How do you grip a protein surface that is part greasy and part charged? This site on a bacterial DUF5615 domain-containing protein mixes prolines, a leucine and a tryptophan with basic side chains and amides. A binder has to cover the nonpolar patches without stranding the polar groups between them.

All structures and binding effects here are a prediction model's estimates, and none has been measured.

Target: MRIILDNCTPAPLRRHLVGHEVTLAAQRGWAALSNGDLIKVAESEFDLLITCDRNLRYQQNLTGRTIAILELGVQQWPDLKPLAPMVAQAVDTISPGQYLIILERE

Starting binder: SLEEELKRILRGFYQMLVDYGMLPKSAMKDLEELLKSADPERFEKAIDIGLKAMDDQAGKPLPKKNWDELDKGFDDIVAVFDEIKEALAQ

Co-folded model of the target and the binder:
Amino acid sequence: MRIILDNCTPAPLRRHLVGHEVTLAAQRGWAALSNGDLIKVAESEFDLLITCDRNLRYQQNLTGRTIAILELGVQQWPDLKPLAPMVAQAVDTISPGQYLIILERE
Amino acid sequence: SLEEELKRILRGFYQMLVDYGMLPKSAMKDLEELLKSADPERFEKAIDIGLKAMDDQAGKPLPKKNWDELDKGFDDIVAVFDEIKEALAQ
């Protein structure tokens, strides 16, 4: 799958998404884009956006878009690393247009 | 040049990793040897070593500010490296 990580998603996650083509927003010069603009530029080239911006589903009309979205409830690699197997499994099973959320267990 | 900028950014990033205990002090010497080599993959290799060090979390737990600095430093590295790759593809 062609995956893009937004600017807030910790880069080491890339090493845990084996078998996928993972791009960081900074690699495309997209690190400063708003959520709406990031989705617009990414949707024609990428299958999945991984983000830790919790407001995305409230700020954007995602109806009819084919890009899948995986929202993370943590922003720091030490908090995300224990969840990396769950993230990898979600990435392997997520469908076009689907919106999934992975939260740290409370 | 973009290459000299990338080398400068890589040196600063590796120094942070050394300071935080994620790489040994000898990593600075190893970086310099790699960067002055004729290896066409020298930048990819340097970047991968840095990313693996962050992933492994070999150092101590860090404050949020320090993790933010590492993430920013890595983003700057990959941005400049991709700019170099785009220039070479033309």

The 90-residue binder meets the target mainly through its third and fourth helices. Each mutant is compared with the parent sequence, the best design so far, and its mutations are carried forward only if it does better.

## Mutant 1

What happens when the binder's helix 4 takes Trp67 to Met and Val78 to Thr?

Result: The modelled interface deteriorates sharply. In the parent sequence, Trp67 lies against the target's Trp77 and Pro78, and Val78 against its Gln27. The mutant cannot be placed reliably. Losing the broad ring could be responsible, as could making the valine polar.

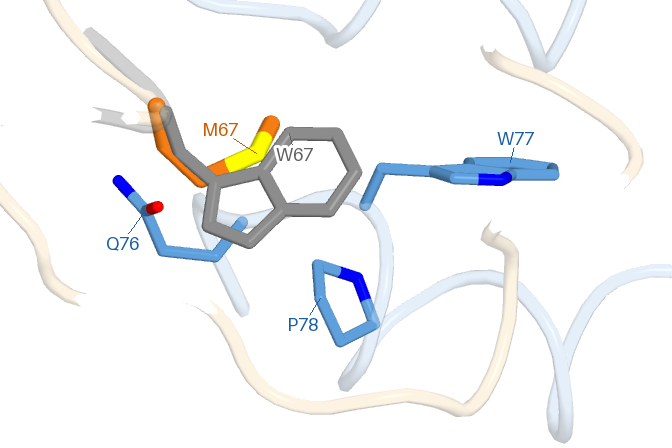
Trp67 to Met, overlaid on the parent pose, with the old side chain gray, the new one orange and target Gln76, Trp77 and Pro78 blue. Each close-up shows one of several predicted models, with close polar atoms joined by dashes; the text counts only contacts that most of the models share.

## Mutant 2

How about Asp55 to Glu in helix 3, with Phe74 to Gln in helix 4?

Result: Predicted affinity is much lower. Asp55 forms salt bridges with target Arg15 and Lys81 and a hydrogen bond with His16, while Phe74 covers target Ala11 and Leu24. No convincing complex emerges, perhaps because glutamate overreaches or glutamine suits that nonpolar patch poorly.

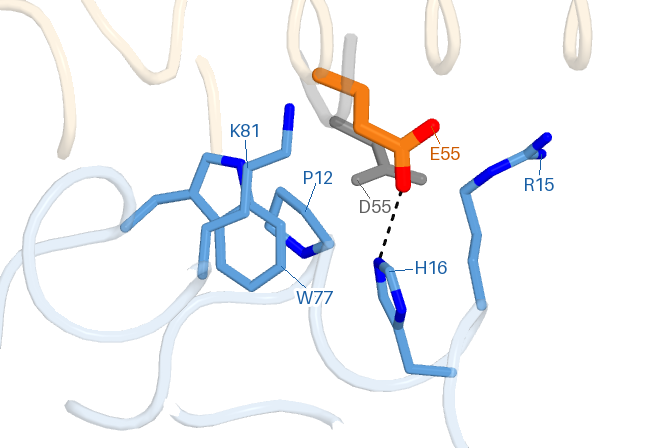
Asp55 to Glu beside target Arg15, His16 and Lys81.

## Mutant 3

What does Asp82 to Gln do, further along helix 4?

Result: It comes out behind in the prediction. Asp82 hydrogen-bonds to target Gln27. Glutamine could in principle do the same, but the mutant's binding position is uncertain, leaving the cause unclear.

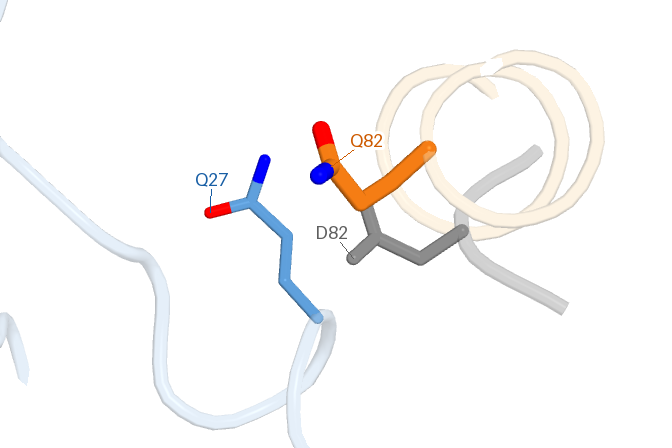
Asp82 to Gln near target Gln27.

## Mutant 4

And Asp55 to Glu with Gln57 to Phe, both in helix 3?

Result: The modelled interface deteriorates, with no dependable pose. Gln57 has no lasting target contact to lose, so suspicion falls on the extra methylene at 55, although the new phenylalanine could also interfere.

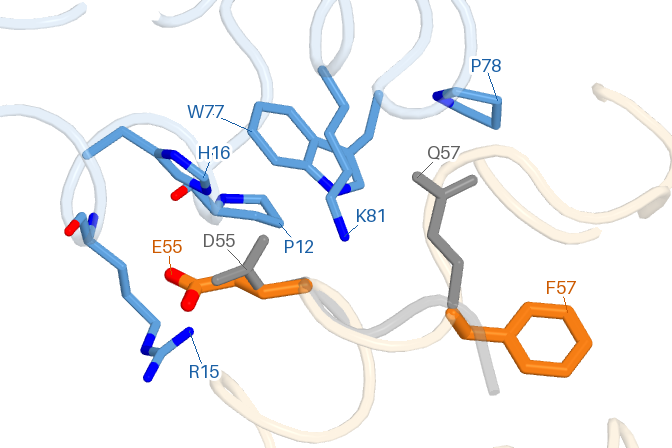
Asp55 to Glu and Gln57 to Phe, overlaid on the parent pose, with target Arg15, His16, Trp77 and Lys81.

## Mutant 5

What if helix 3 takes Lys52 to Trp and Asp55 to Met?

Result: This pair falls far behind in the prediction, and its placement is unresolved. Both original residues touch target Arg15. Methionine cannot make Asp55's salt bridges, and tryptophan adds bulk next door; either may hurt.

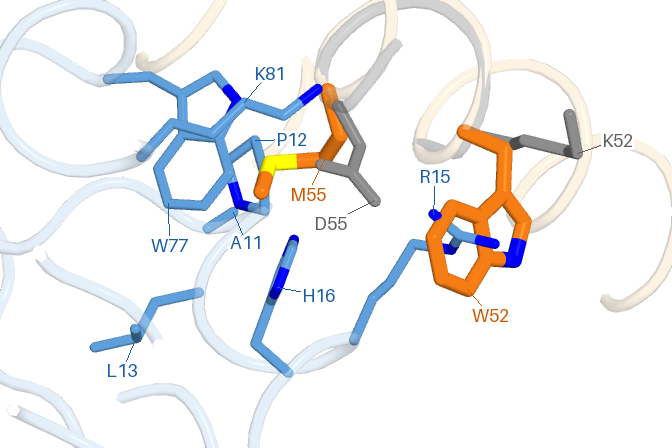
Lys52 to Trp and Asp55 to Met, overlaid on the parent pose, with target Arg15, His16 and Lys81.

## Mutant 6

How does Asp71 to Gln fare in helix 4?

Result: Predicted affinity is higher. Asp71 only grazes target Pro10 and Ala11, whereas Gln71 hydrogen-bonds to the Ala11 backbone. A longer, neutral side chain that can both donate and accept probably fits better here, even though binder Asp68 loses its hydrogen bond to target Gln76. This becomes the parent sequence.

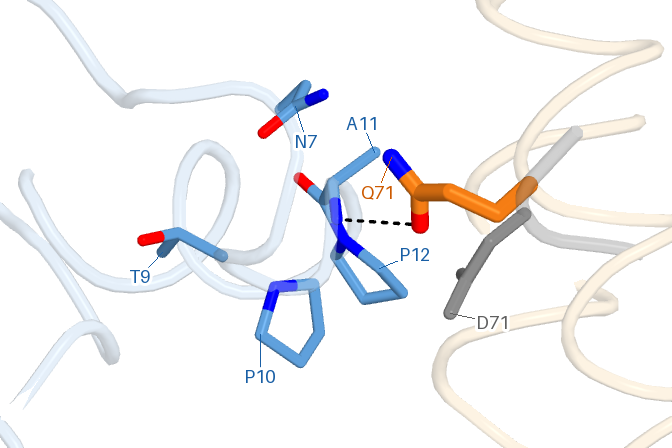
Asp71 to Gln beside target Pro10 and Ala11.

## Mutant 7

What comes of Lys36 to Asp in helix 2 and Asp75 to Leu in helix 4?

Result: The modelled interface improves greatly. Asp75 touches target Ala26; Leu75 reaches Asn7 as well. Binder Gln71 adds hydrogen bonds to the backbone of target Asn7 and Thr9, and binder Asp68 regains its bond to target Gln76. Position 36 makes no steady contact either way, so replacing a charge with nonpolar packing at 75 is the likelier explanation, though it is not tested alone. Both mutations are kept.

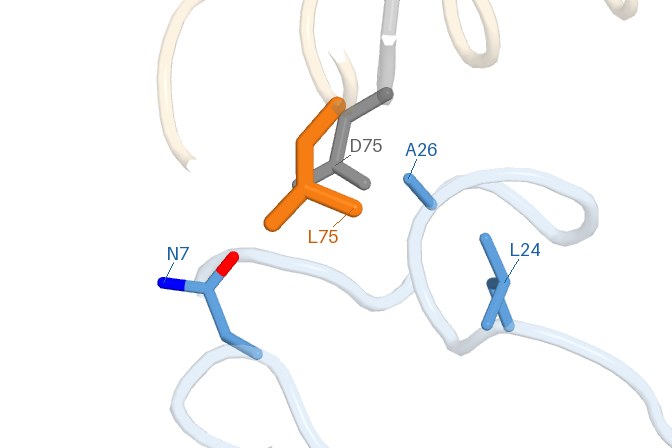
Asp75 to Leu with target Asn7, Leu24 and Ala26.

## Mutant 8

What about Leu75 to Arg and Val78 to Ala, a turn apart in helix 4?

Result: Predicted affinity is far lower. Arg75 keeps leucine's partners and adds a hydrogen bond to the target's Asn7 backbone. However, Ala78 loses valine's contact with target Ala26, and binder Trp67 leaves target Pro78. The new bond apparently cannot pay for thinner packing or a partly buried charge.

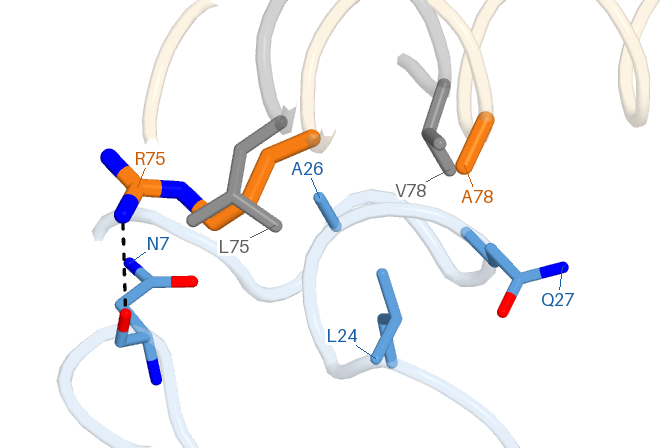
Leu75 to Arg and Val78 to Ala with target Asn7, Ala26 and Gln27.

## Mutant 9

How does the binder respond to Asp82 to Ile?

Result: The mutant comes out behind in the prediction. Both side chains rest against target Gln27, so the contacts offer no clear explanation.

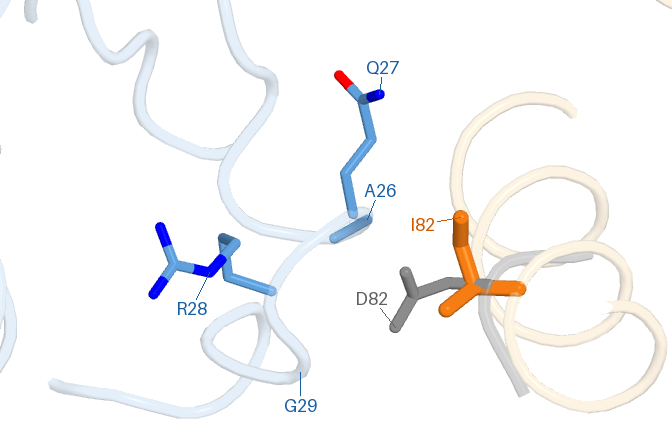
Asp82 to Ile near target Ala26 and Gln27.

## Mutant 10

What follows from Leu75 to Tyr and Ala79 to Lys in helix 4?

Result: The modelled interface deteriorates badly. Tyr75 extends its reach to target Ala11 and Leu24 and hydrogen-bonds to the Thr9 backbone, but binder Gln71 loses its bond to target Asn7. The ring may crowd that glutamine. Lys79, like the alanine, only brushes target Ala26, though its charge could contribute.

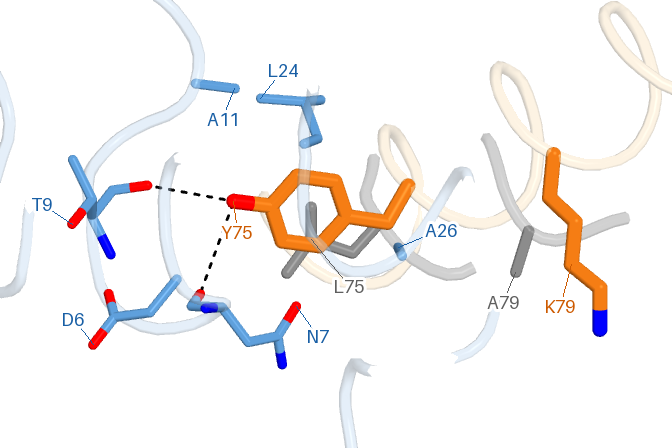
Leu75 to Tyr and Ala79 to Lys with target Asn7, Thr9, Ala11, Leu24 and Ala26.

## Mutant 11

What if Pro63 to Val, in the loop before helix 4, accompanies Asp82 to Gln?

Result: The pair comes out ahead in the prediction. Unlike the proline, Val63 settles against target Pro78, as does binder Ala58. Binder Asp56 gains a salt bridge to target Arg15, while Gln82 keeps aspartate's contact with target Gln27. These gains come despite lost hydrogen bonds to target Gln76 and Trp77, and binder Lys52 nearing the like-charged Arg15.

A repositioned loop is a plausible cause, since Asp82 to Gln alone did worse, although that was in an earlier parent sequence. Both mutations carry forward.

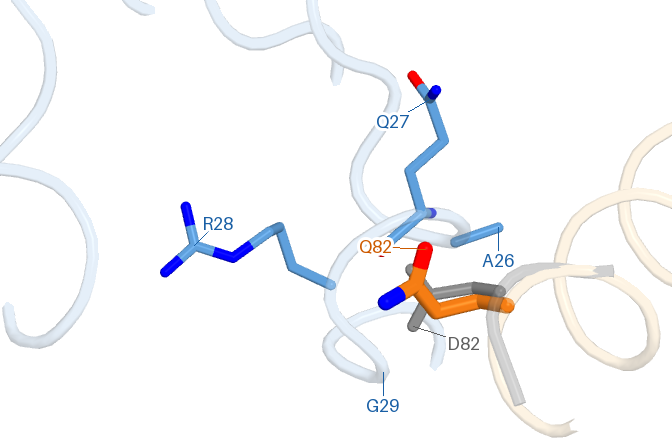
Asp82 to Gln with target Ala26, Gln27 and Arg28.

## Mutant 12

What happens with Gln71 to Phe and Gln82 to Tyr in helix 4?

Result: Predicted affinity drops steeply, and no trustworthy pose remains. Phenylalanine's ring cannot reproduce Gln71's hydrogen bonds to the backbone of target Asn7, Thr9 and Ala11. That seems the likelier problem, but tyrosine beside target Gln27 may share the blame.

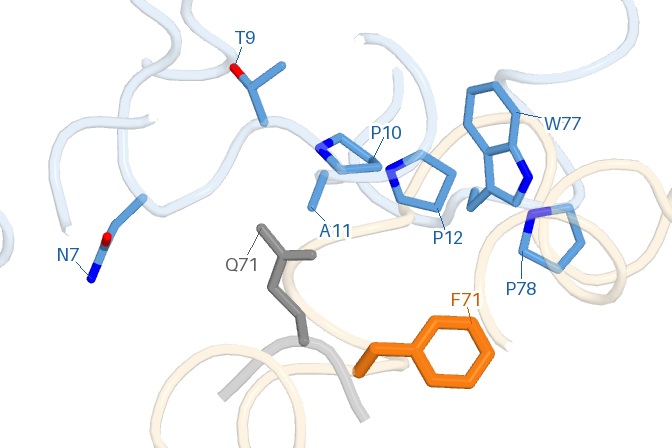
Gln71 to Phe, overlaid on the parent pose, with target Asn7, Thr9 and Ala11.

## Mutant 13

How does Trp67 to Tyr compare?

Result: Predicted affinity is lower. Tyr67 still touches target Pro10, Gln76, Trp77 and Pro78, but loses Pro12 and tryptophan's hydrogen bond to the target's Gln75 backbone. Binder Lys64 also packs less extensively. The indole's breadth and its NH group both appear useful.

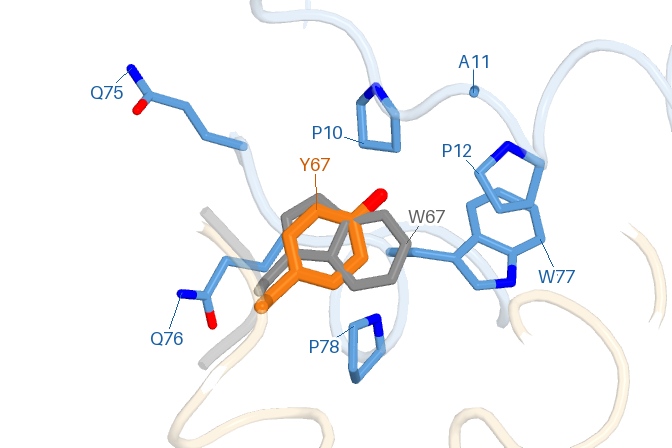
Trp67 to Tyr among target Pro10, Pro12, Gln75, Trp77 and Pro78.

## Mutant 14

What does the loop mutation Lys64 to Arg change?

Result: The modelled interface is about as good as before. Arginine keeps the salt bridge to target Asp79 and the contact with Pro78, while giving up packing against Gln76 and Asp79. Either positive side chain seems to serve, and the parent sequence keeps lysine.

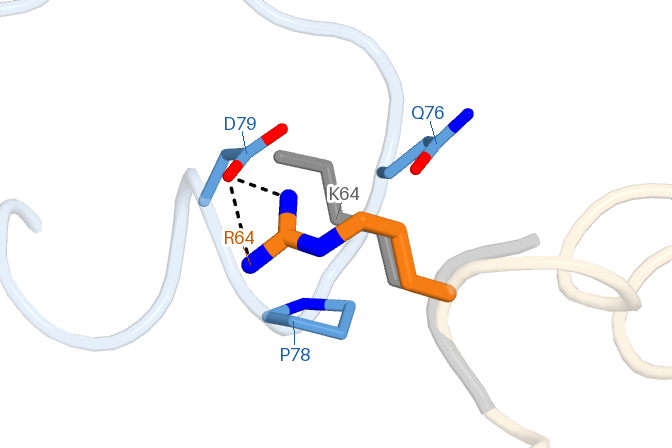
Lys64 to Arg with target Gln76, Pro78 and Asp79.

## Mutant 15

What about Met54 to Lys in helix 3, with Leu75 to Gln?

Result: The mutant lands far behind in the prediction, without a settled binding position. Met54 skims target Pro12 and Trp77, and Leu75 covers target Asn7 and Ala26. Making both polar plausibly weakens the packing, but their effects cannot be separated.

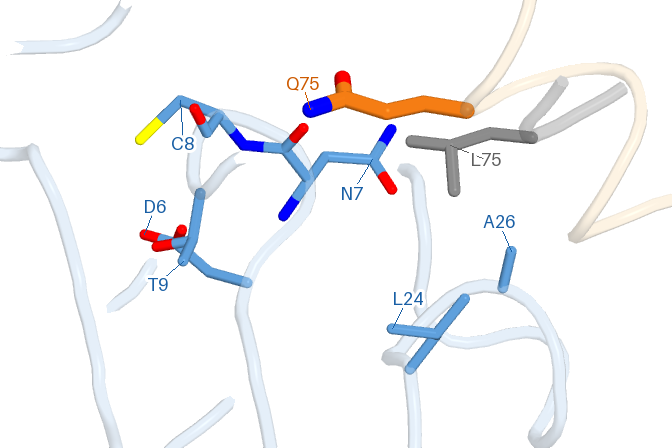
Leu75 to Gln, overlaid on the parent pose, with target Asn7, Leu24 and Ala26.

## Mutant 16

And Met54 to Trp with Trp67 to Leu?

Result: The modelled interface deteriorates severely, and the binder's placement becomes unreliable. Leucine has neither the reach to span the target's prolines nor a side-chain donor for its Gln75 backbone. The new tryptophan at 54 evidently does not compensate, and may itself crowd target Pro12 and Trp77.

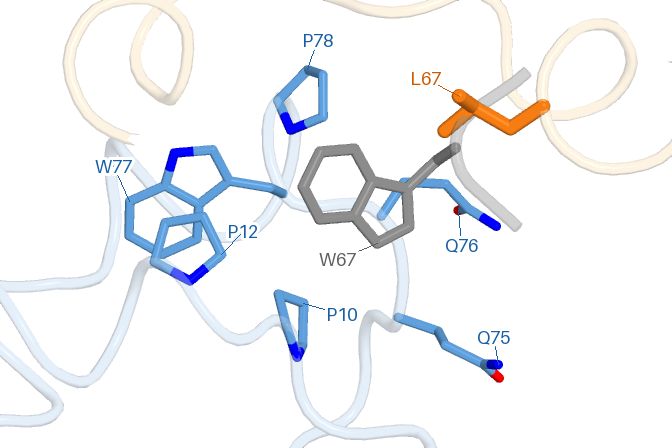
Trp67 to Leu, overlaid on the parent pose, with target Pro10, Pro12, Gln75, Trp77 and Pro78.

## What the target wants

The best design is mutant 11, which carries Lys36 to Asp, Pro63 to Val, Asp71 to Gln, Asp75 to Leu and Asp82 to Gln. Its interface is confidently modelled, and its predicted affinity is much higher than the starting binder's.

Final binder: SLEEELKRILRGFYQMLVDYGMLPKSAMKDLEELLDSADPERFEKAIDIGLKAMDDQAGKPLVKKNWDELQKGFLDIVAVFQEIKEALAQ

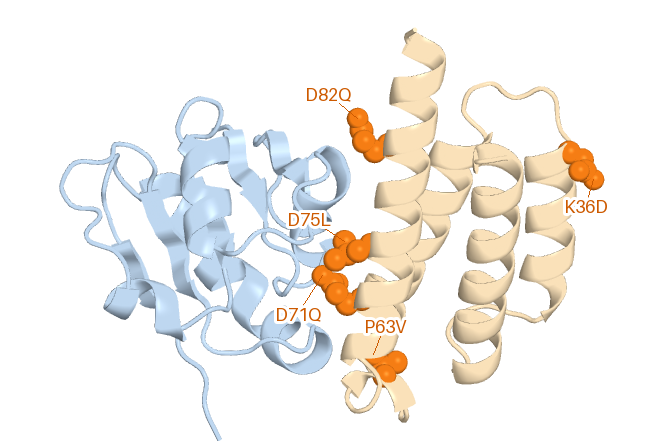
The final complex, with the target pale blue, the binder pale orange and the side chains that differ from the start as orange spheres.

The predictions favor tryptophan at binder position 67, spread across the target's prolines and Trp77, and glutamine at 71, hydrogen-bonding to the target backbone. Single mutations support both choices. They also favor a short acid at 55, facing target Arg15, His16 and Lys81, and a medium-sized nonpolar residue at 75, although these positions were only changed in pairs.

Around that core, the best model places binder Leu51, Val63, Phe74 and Val78 against the target as nonpolar packing, with Asp56 pairing with target Arg15. Position 64 accepts lysine or arginine opposite target Asp79, while the preference at 82 remains unsettled.

The predictions argue against shrinking Trp67, lengthening or neutralizing Asp55, removing the amide at 71, and putting charged, polar or bulky residues at 75. As arginine and tyrosine at 75 show, a mutant can gain a hydrogen bond and still have a poorer modelled interface.